# Substitutions in a minibinder against a MoaD/ThiS family protein

The target is a MoaD/ThiS family protein from the Terrabacteria group.

Target sequence: MQIEVSIPSMLRDCTKGKVKFPLEAQMLDEAISQIIIDYPLLRVHLYTESGELRKHVLIFYNDESIAWLERLDIPLQAGDRIMVFQAVSGG

Starting binder: PLDNLSPEEKERLLNLATLVLAVNVYSEDEERKRAARNRLAEAARESGKARRMYERFEENRDGDEEAFQRLVGRFFDILEQ

Predicted structure:
């Protein structure tokens, strides 16, 4: 399934200048992993050294936070969206 | 007690408020932006913390992505109050 991924423009150097791009995947957990496989420089910005999502990083699947999904092995549908957003200090 | 939120309720509210910002940054769909904003506005009727977050978003409606990233930091602060 082809889905759309959006990432913060601040991280565009990690994605070869792309802030919005298509991704081919069948399952949500595969899609999240594939983003890092395709753009490995994102890993340190999104995840801690222990592999946990950083607390100031949020990932949304179709307007729902993945933090609230019971599982991530969810079949994707064409046109699904993944959005990555991050907080920065200095608010 | 408007501001006596469980940790789970705080996380849900943070995610809702941040969704409003993310949609405003990434989407050109005005209906999607409005729908997300309305979800937060509805939460603001039931929670003082949600109302504070909604007010901060409204004050910064025309903000760029960096302004919104800083605003999420303020949402964390509001939840800890």
């Amino acid at each position: 399934m082809q889905i759309e991924v959006s990432i913060p423009s601040m991280l565009r150097d990690c994605t070869k200048g792309k802030v919005k791009f298509p991704l081919e995947a069948q399952m949500l957990d595969e899609a999240i992993s594939q983003i890092i496989i395709d753009y490995p420089l994102l890993r340190v910005h999104l995840y801690t050294e222990s592999g946990e999502l950083r607390k100031h990083v949020l990932i949304f699947y179709n307007d729902e936070s993945i933090a609230w999904l019971e599982r991530l092995d969810i079949p994707l549908q064409a046109g699904d969206r993944i959005m990555v957003f991050q907080a920065v200090s200095g608010g | 007690p408007l501001d006596n939120l469980s940790p789970e309720e705080k996380e849900r509210l943070l995610n809702l408020a941040t969704l409003v910002l993310a949609v405003n940054v990434y989407s050109e769909d005005e209906e999607r932006k409005r729908a997300a904003r309305n979800r937060l506005a509805e939460a603001a009727r039931e929670s003082g913390k949600a109302r504070r977050m909604y007010e901060r978003f409204e004050e910064n409606r025309d903000g760029d992505e960096e302004a919104f990233q800083r605003l999420v930091g303020r949402f964390f602060d509001i939840l800890e109050q």

All structures and binding effects reported here are computed predictions, not measurements.

## Asparagine 15 to histidine, phenylalanine 68 to leucine

On this prediction, changing binder asparagine 15 to histidine and phenylalanine 68 to leucine would make binding much stronger. His15, in helix 1, keeps the asparagine's contact with target Leu58 and its hydrogen bond to Ser65, and now hydrogen-bonds to target Trp68 instead of simply resting against it. Binder residue 68, in helix 4, only grazes target Phe85 before and after. The new bond may contribute, but neither substitution is tested alone. This mutant becomes the working design.

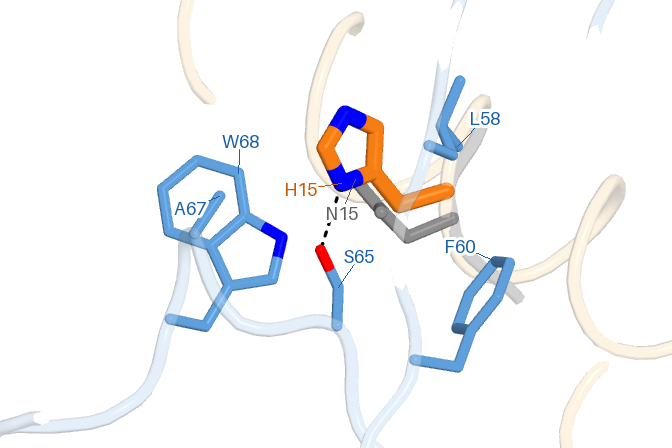
Asparagine 15 to histidine near target Leu58, Ser65 and Trp68, with the old side chain gray, the new one orange and target residues blue. In every panel, a dashed line is a polar contact in that particular model; the description keeps to bonds found in a majority of the models.

## Glutamate 65 to lysine, arginine 70 to histidine

The next mutant changes glutamate 65 to lysine and arginine 70 to histidine, both in helix 4. It is predicted to hurt binding greatly. Glu65 lies against target Pro8 and Ser9 and hydrogen-bonds to the serine's side chain and backbone; lysine, which cannot accept such bonds, makes no lasting contact. His70 still touches target Val88, but binder Gln69 loses its packing and backbone hydrogen bond with that residue. The working design is unchanged.

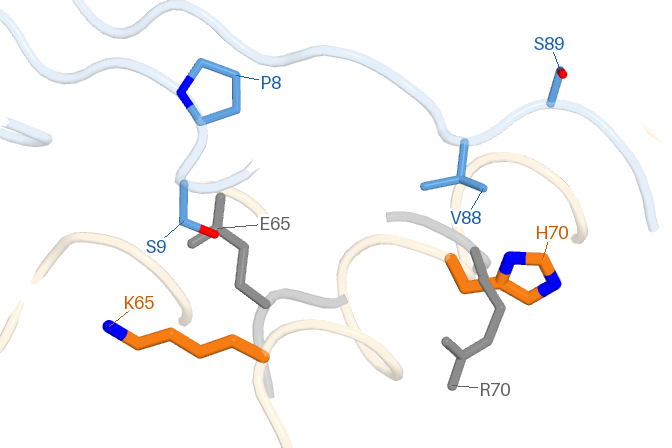
Glutamate 65 to lysine and arginine 70 to histidine, with target Pro8, Ser9 and Val88.

## Leucine 19 to isoleucine, arginine 39 to glutamine

Leucine 19 to isoleucine with arginine 39 to glutamine is predicted to be a severe impairment. In the working design, Leu19 in helix 1 meets target Phe60 and Asp63, while Arg39 in helix 2 bonds to the Asp63 backbone and forms a salt bridge with target Glu64. The mutant cannot be placed reliably on the target and is dropped. Either the altered branching or the lost charge could be responsible.

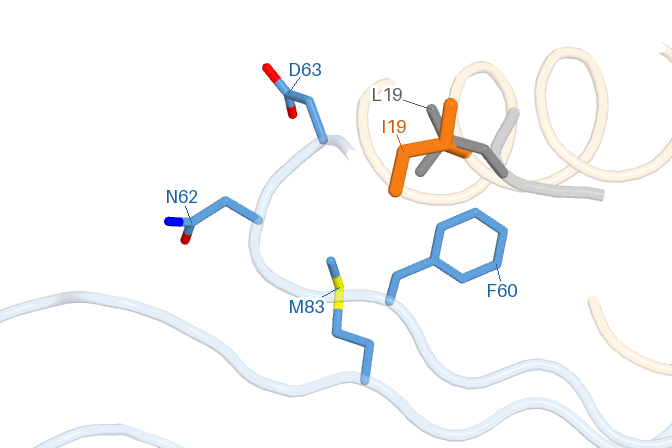
Leucine 19 to isoleucine, with target Phe60, Asp63 and Met83.

## Threonine 18 to alanine

With threonine 18 changed to alanine, predicted binding goes down. Thr18 in helix 1 touches target Leu58, Phe60 and Phe85, and the smaller alanine no longer reaches Phe60. Binder Leu21 and Val25 also lose Phe85, although Gln69 gains a hydrogen bond to the target's Gln86 backbone. In this background, alanine appears to underfill the hydrophobic patch, and threonine stays.

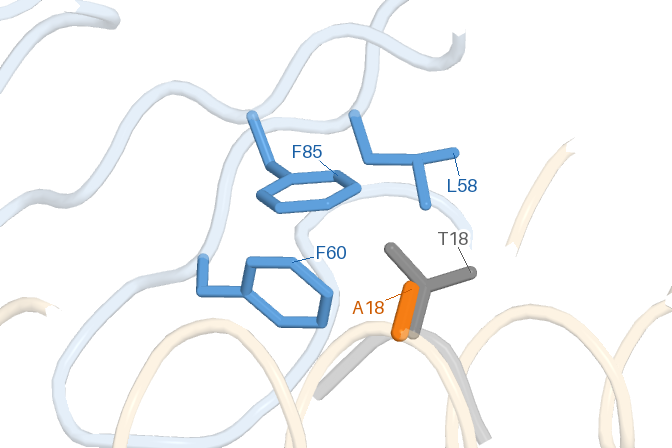
Threonine 18 to alanine, with target Leu58, Phe60 and Phe85.

## Leucine 19 to phenylalanine

Changing leucine 19 to phenylalanine weakens modelled binding sharply. The ring keeps target Phe60 and Asp63 and also reaches Met83. Binder Arg32 gains a bond to the target's Asn62 backbone but stops packing against Asp63 and Arg81, and binder Val25 loses target Phe85. The extra bulk may disturb neighboring contacts in this background, and it is not adopted.

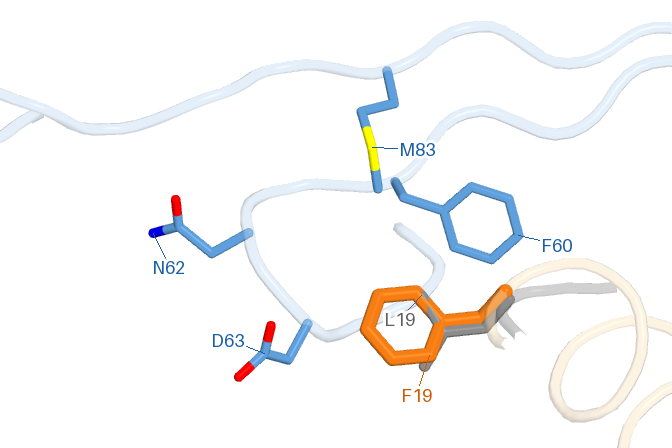
Leucine 19 to phenylalanine, with target Phe60, Asn62, Asp63 and Met83.

## Glutamate 11 to arginine, leucine 19 to phenylalanine

On this prediction, glutamate 11 to arginine together with leucine 19 to phenylalanine would make binding weaker. Residue 11 in helix 1 rests against target Trp68 with either charge. Phe19 again adds target Met83, and binder Arg32 again loses its packing with target Asp63. The penalty is smaller than for Phe19 alone, so Arg11 may compensate in part. Neither substitution is kept.

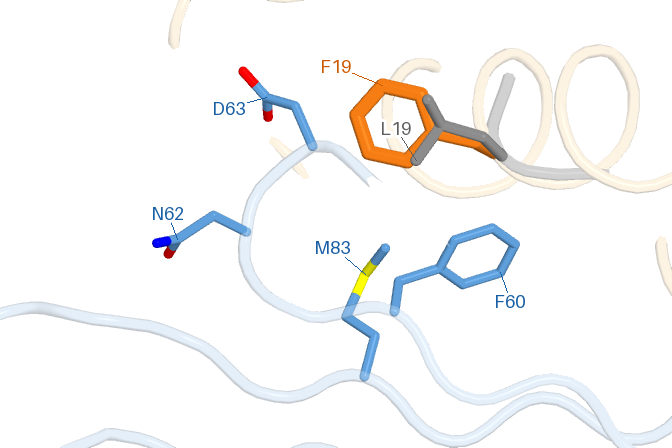
Leucine 19 to phenylalanine in the double mutant, with target Phe60, Asp63 and Met83.

## Arginine 12 to leucine, threonine 18 to asparagine

This mutant combines arginine 12 to leucine with threonine 18 to asparagine, both in helix 1. It is expected to harm binding badly. The original residues cover target Trp68 and the Leu58, Phe60 and Phe85 patch, respectively, and without them no dependable binding arrangement emerges. A polar amide may suit that patch poorly, though its effect cannot be separated from that of Leu12. The pair is set aside.

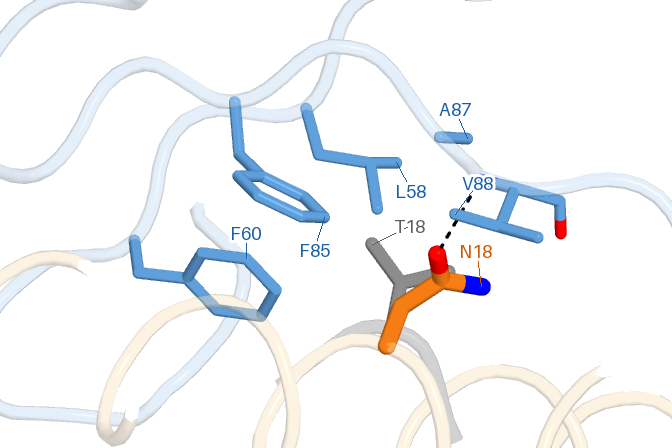
Threonine 18 to asparagine, with target Leu58, Phe60 and Phe85.

## Arginine 39 to asparagine, glycine 73 to threonine

For arginine 39 to asparagine with glycine 73 to threonine, the prediction is a large impairment. Short, neutral Asn39 loses the links to target Asp63 and Glu64. Thr73 in helix 4 touches target Ala87 and hydrogen-bonds to the Val88 backbone, where glycine had no persistent contact. The binder also shifts: its Glu8 and Glu11 leave target Trp68, and His15 loses its bond to target Ser65. The new contacts apparently do not repay these losses, and the working design stands.

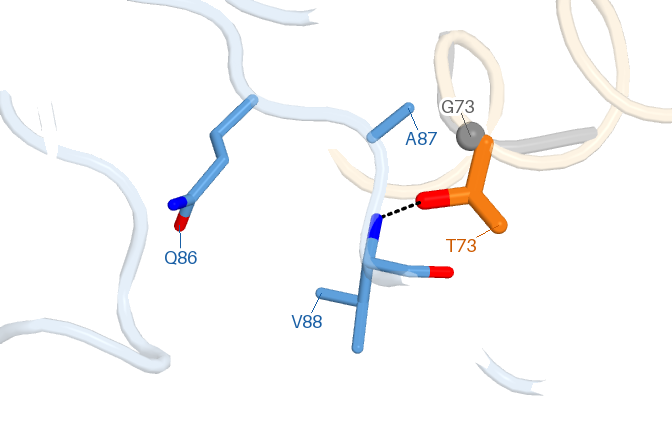
Glycine 73 to threonine near target Ala87 and Val88, with the old binder laid onto the new pose.

## Histidine 15 to phenylalanine, arginine 39 to phenylalanine

When histidine 15 and arginine 39 both become phenylalanine, predicted binding falls steeply. The model finds no convincing placement for this mutant. Phenylalanine can supply neither the hydrogen bonds from His15 to target Ser65 and Trp68 nor the salt bridge from Arg39 to target Glu64. Either loss could matter, and both original residues remain.

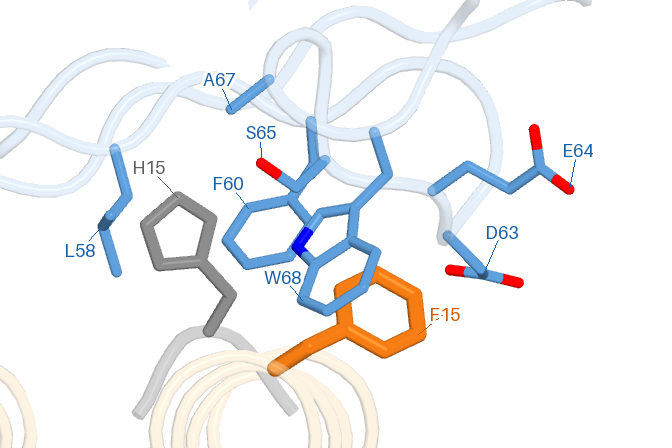
Histidine 15 to phenylalanine, with target Leu58, Ser65 and Trp68.

## Arginine 70 to histidine

Changing only arginine 70 to histidine weakens predicted binding. The shorter side chain does not hold target Val88 here, while binder Val25 loses target Phe85 and binder Tyr26 loses its bond to the target's Val84 backbone. Arginine is retained. The penalty is smaller than when Lys65 accompanies His70, which suggests that losing Glu65 carries a cost of its own.

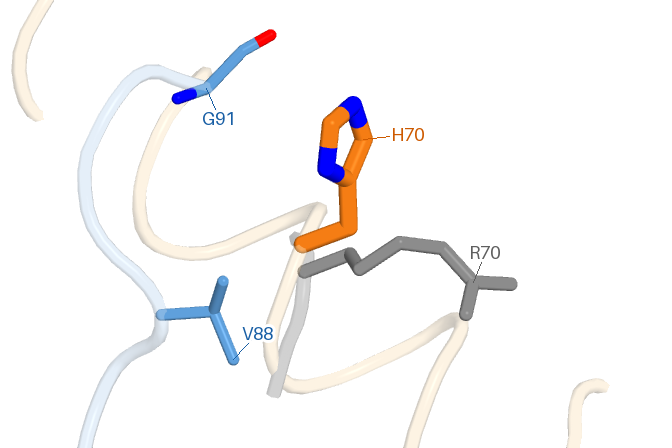
Arginine 70 to histidine, with target Val88 and Gly91.

## Tyrosine 54 to phenylalanine

On this prediction, tyrosine 54 to phenylalanine would make binding stronger. Neither side chain at this helix 3 position makes sustained contact with the target, so the contacts do not explain the gain. Removing the hydroxyl might improve the binder's internal packing. Phe54 joins the working design.

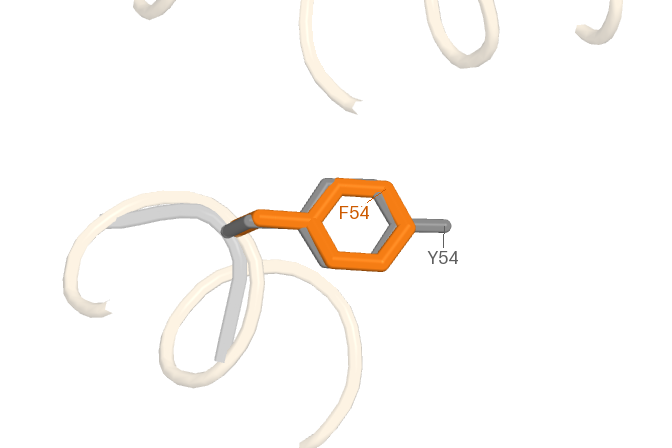
Tyrosine 54 to phenylalanine, with no target residue close enough to be drawn.

## Threonine 18 to alanine, in the Phe54 background

Threonine 18 to alanine is next made in the updated design. It is again predicted to hurt binding. Ala18 keeps only target Leu58, giving up Phe60 and Phe85, while binder Phe76 gains contact with target Ala87. Reduced coverage of the aromatic residues is a plausible cause, and the mutant is not kept.

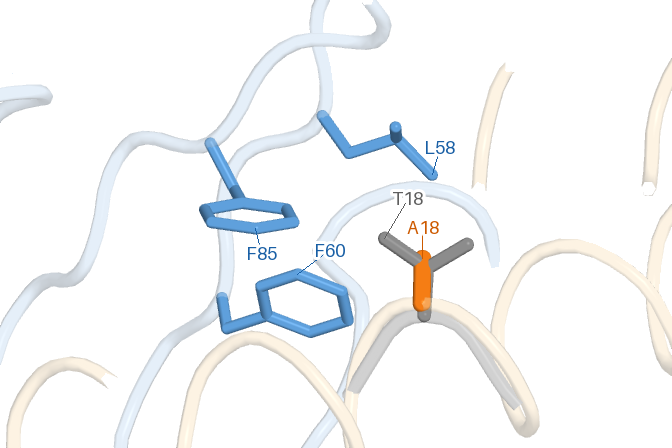
Threonine 18 to alanine, with target Leu58, Phe60 and Phe85.

## Valine 72 to leucine

Valine 72 to leucine, in helix 4, is a probable major impairment in the model. Leucine touches target Phe85 and Ala87 just as valine does, but the binder moves. Its Leu14, His15 and Leu19 gain contacts around target Leu58 and Trp68, while its Glu8 and Glu11 leave Trp68 and Leu21 leaves target Phe85. The site seems to have little room for a longer side chain, and the substitution is rejected.

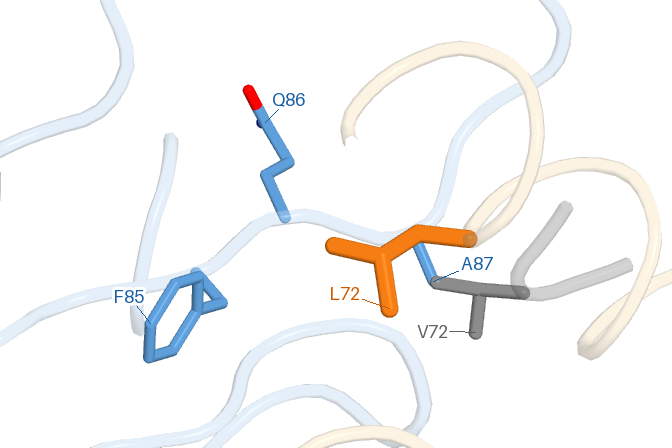
Valine 72 to leucine, with target Phe85, Gln86 and Ala87.

## Threonine 18 to alanine, valine 72 to alanine

With threonine 18 and valine 72 both changed to alanine, predicted binding goes up. Ala18 touches only target Leu58, Ala72 keeps Ala87 but releases Phe85, and binder Phe76 gains target Ala87. Since Ala18 alone is unfavorable in the same background, Ala72 makes the difference, although it is untested by itself. Both positions border target Phe85, so shrinking them together may let helices 1 and 4 settle more comfortably around it; the contacts alone do not show this. The double mutant becomes the working design.

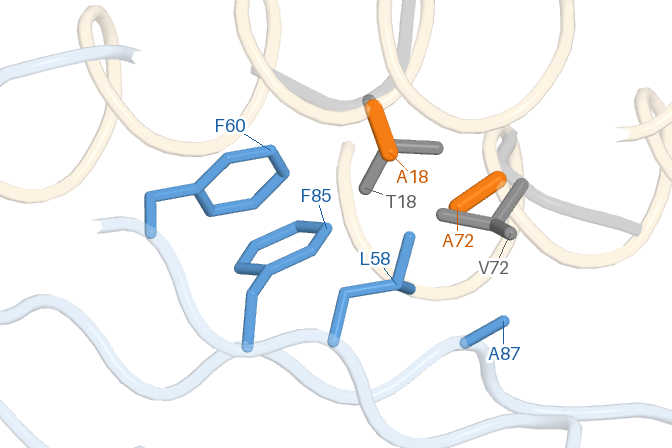
Threonine 18 to alanine and valine 72 to alanine, with target Leu58, Phe60, Phe85 and Ala87.

## Glutamate 11 to arginine, leucine 19 to phenylalanine, in the Ala18/Ala72 background

Combining glutamate 11 to arginine and leucine 19 to phenylalanine now leaves predicted binding about as it is. Arg11 stays against target Trp68 and Phe19 adds target Met83. This time binder Arg32 bonds to the target's Asn62 backbone without losing its packing with Asp63. The smaller residues at 18 and 72 may help accommodate the ring, but the pair offers no clear gain and is not carried forward.

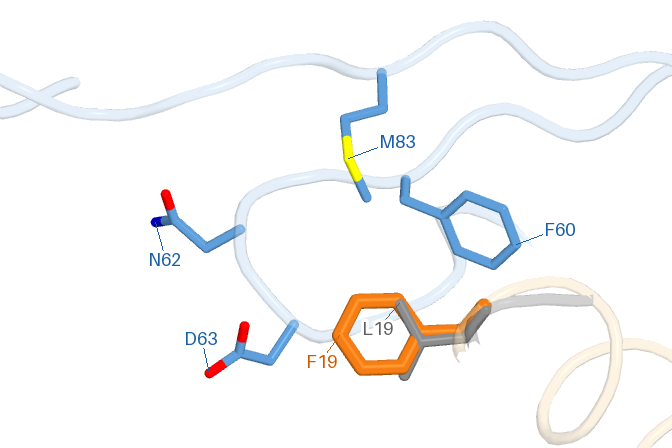
Leucine 19 to phenylalanine in the updated background, with target Phe60, Asn62, Asp63 and Met83.

## Histidine 15 to isoleucine, arginine 32 to tyrosine

This mutant changes histidine 15 to isoleucine and arginine 32 to tyrosine. It is expected to hurt binding. Ile15 touches target Ser65 and Trp68 but loses Leu58 and the hydrogen bond to Ser65. Tyr32 in helix 2 removes a like-charge approach to target Arg81, yet trades the salt bridge with Asp63 for a hydrogen bond. Binder Arg39 also loses target Asp63 and Glu64. The thinner polar network probably accounts for the decline, and the working design is unchanged.

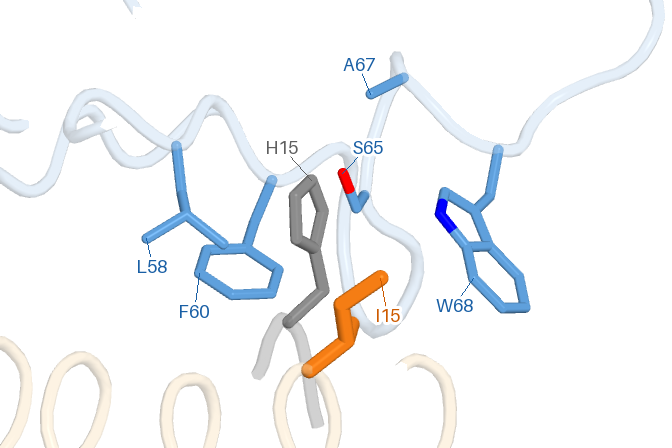
Histidine 15 to isoleucine, with target Leu58, Ser65 and Trp68.

## Glutamate 65 to arginine, phenylalanine 76 to tyrosine

Glutamate 65 to arginine with phenylalanine 76 to tyrosine is predicted to impair binding severely. Arg65 only brushes target Ser9, losing the glutamate's hydrogen bonds and its contact with Pro8. Tyr76 in helix 4 keeps target Ala87 and adds Ser89. As in the Lys65 mutant, binder Gln69 loses its backbone bond to target Val88. The repetition points toward position 65, though Tyr76 may contribute. Neither substitution is adopted.

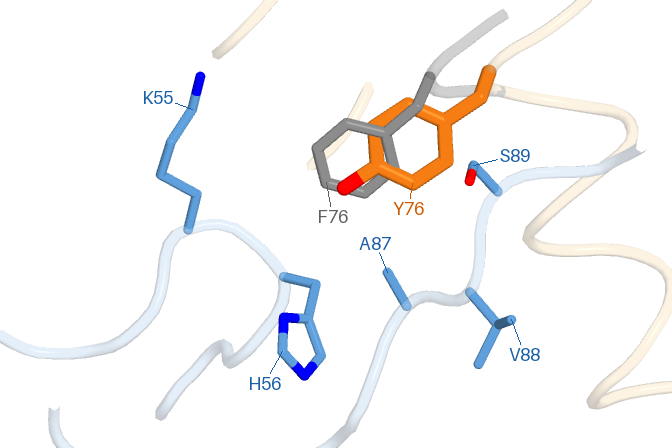
Phenylalanine 76 to tyrosine, with target Ala87, Val88 and Ser89.

## The final design and what the target favors

The best design overall carries His15, Ala18, Phe54, Leu68 and Ala72. Its interface is modelled with confidence, and it is predicted to bind much more strongly than the starting design.

Final binder: PLDNLSPEEKERLLHLAALVLAVNVYSEDEERKRAARNRLAEAARESGKARRMFERFEENRDGDEEALQRLAGRFFDILEQ

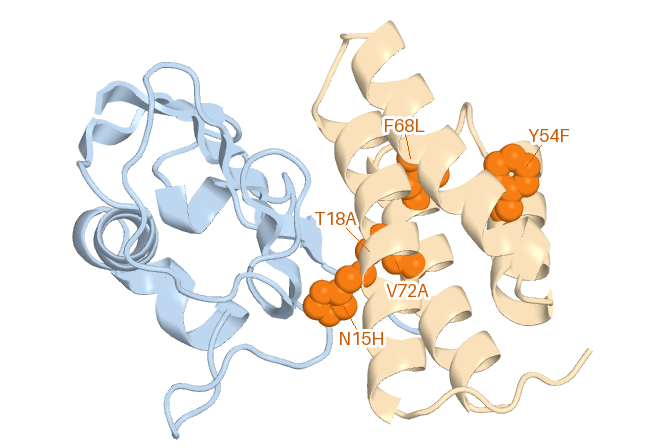
The final complex, with the target pale blue, the binder pale orange and side chains that differ from the start as orange spheres.

The predictions favor a closely fitted hydrophobic center over target Leu58, Phe60, Met83 and Phe85, supplied by binder Ala18, Leu19, Leu21, Ala22, Val23 and Val25. Binder Tyr26 extends this surface and hydrogen-bonds to the target backbone at Ile7 and Val84. Small side chains are favored at binder positions 18 and 72 together, but not at 18 alone. Leucine at 72 is disfavored, and phenylalanine at 19 is at best neutral. Away from the interface, phenylalanine is preferred to tyrosine at 54.

Around this center, the favored design keeps specific polar partners: His15 for target Ser65, Arg32 and Arg39 for target Asp63 and Glu64, and Glu65 for target Ser9. Binder Glu8, Glu11 and Arg12 cover target Trp68, while Gln69 and the long Arg70 hold target Val88. Every mutant that replaces His15, Arg32, Arg39 or Glu65 is predicted to bind less well, although each carries a second substitution. The predictions therefore argue against nonpolar residues at 15, uncharged ones at 32 and 39, a positive charge at 65, and added bulk that gains one contact while displacing the rest of the interface.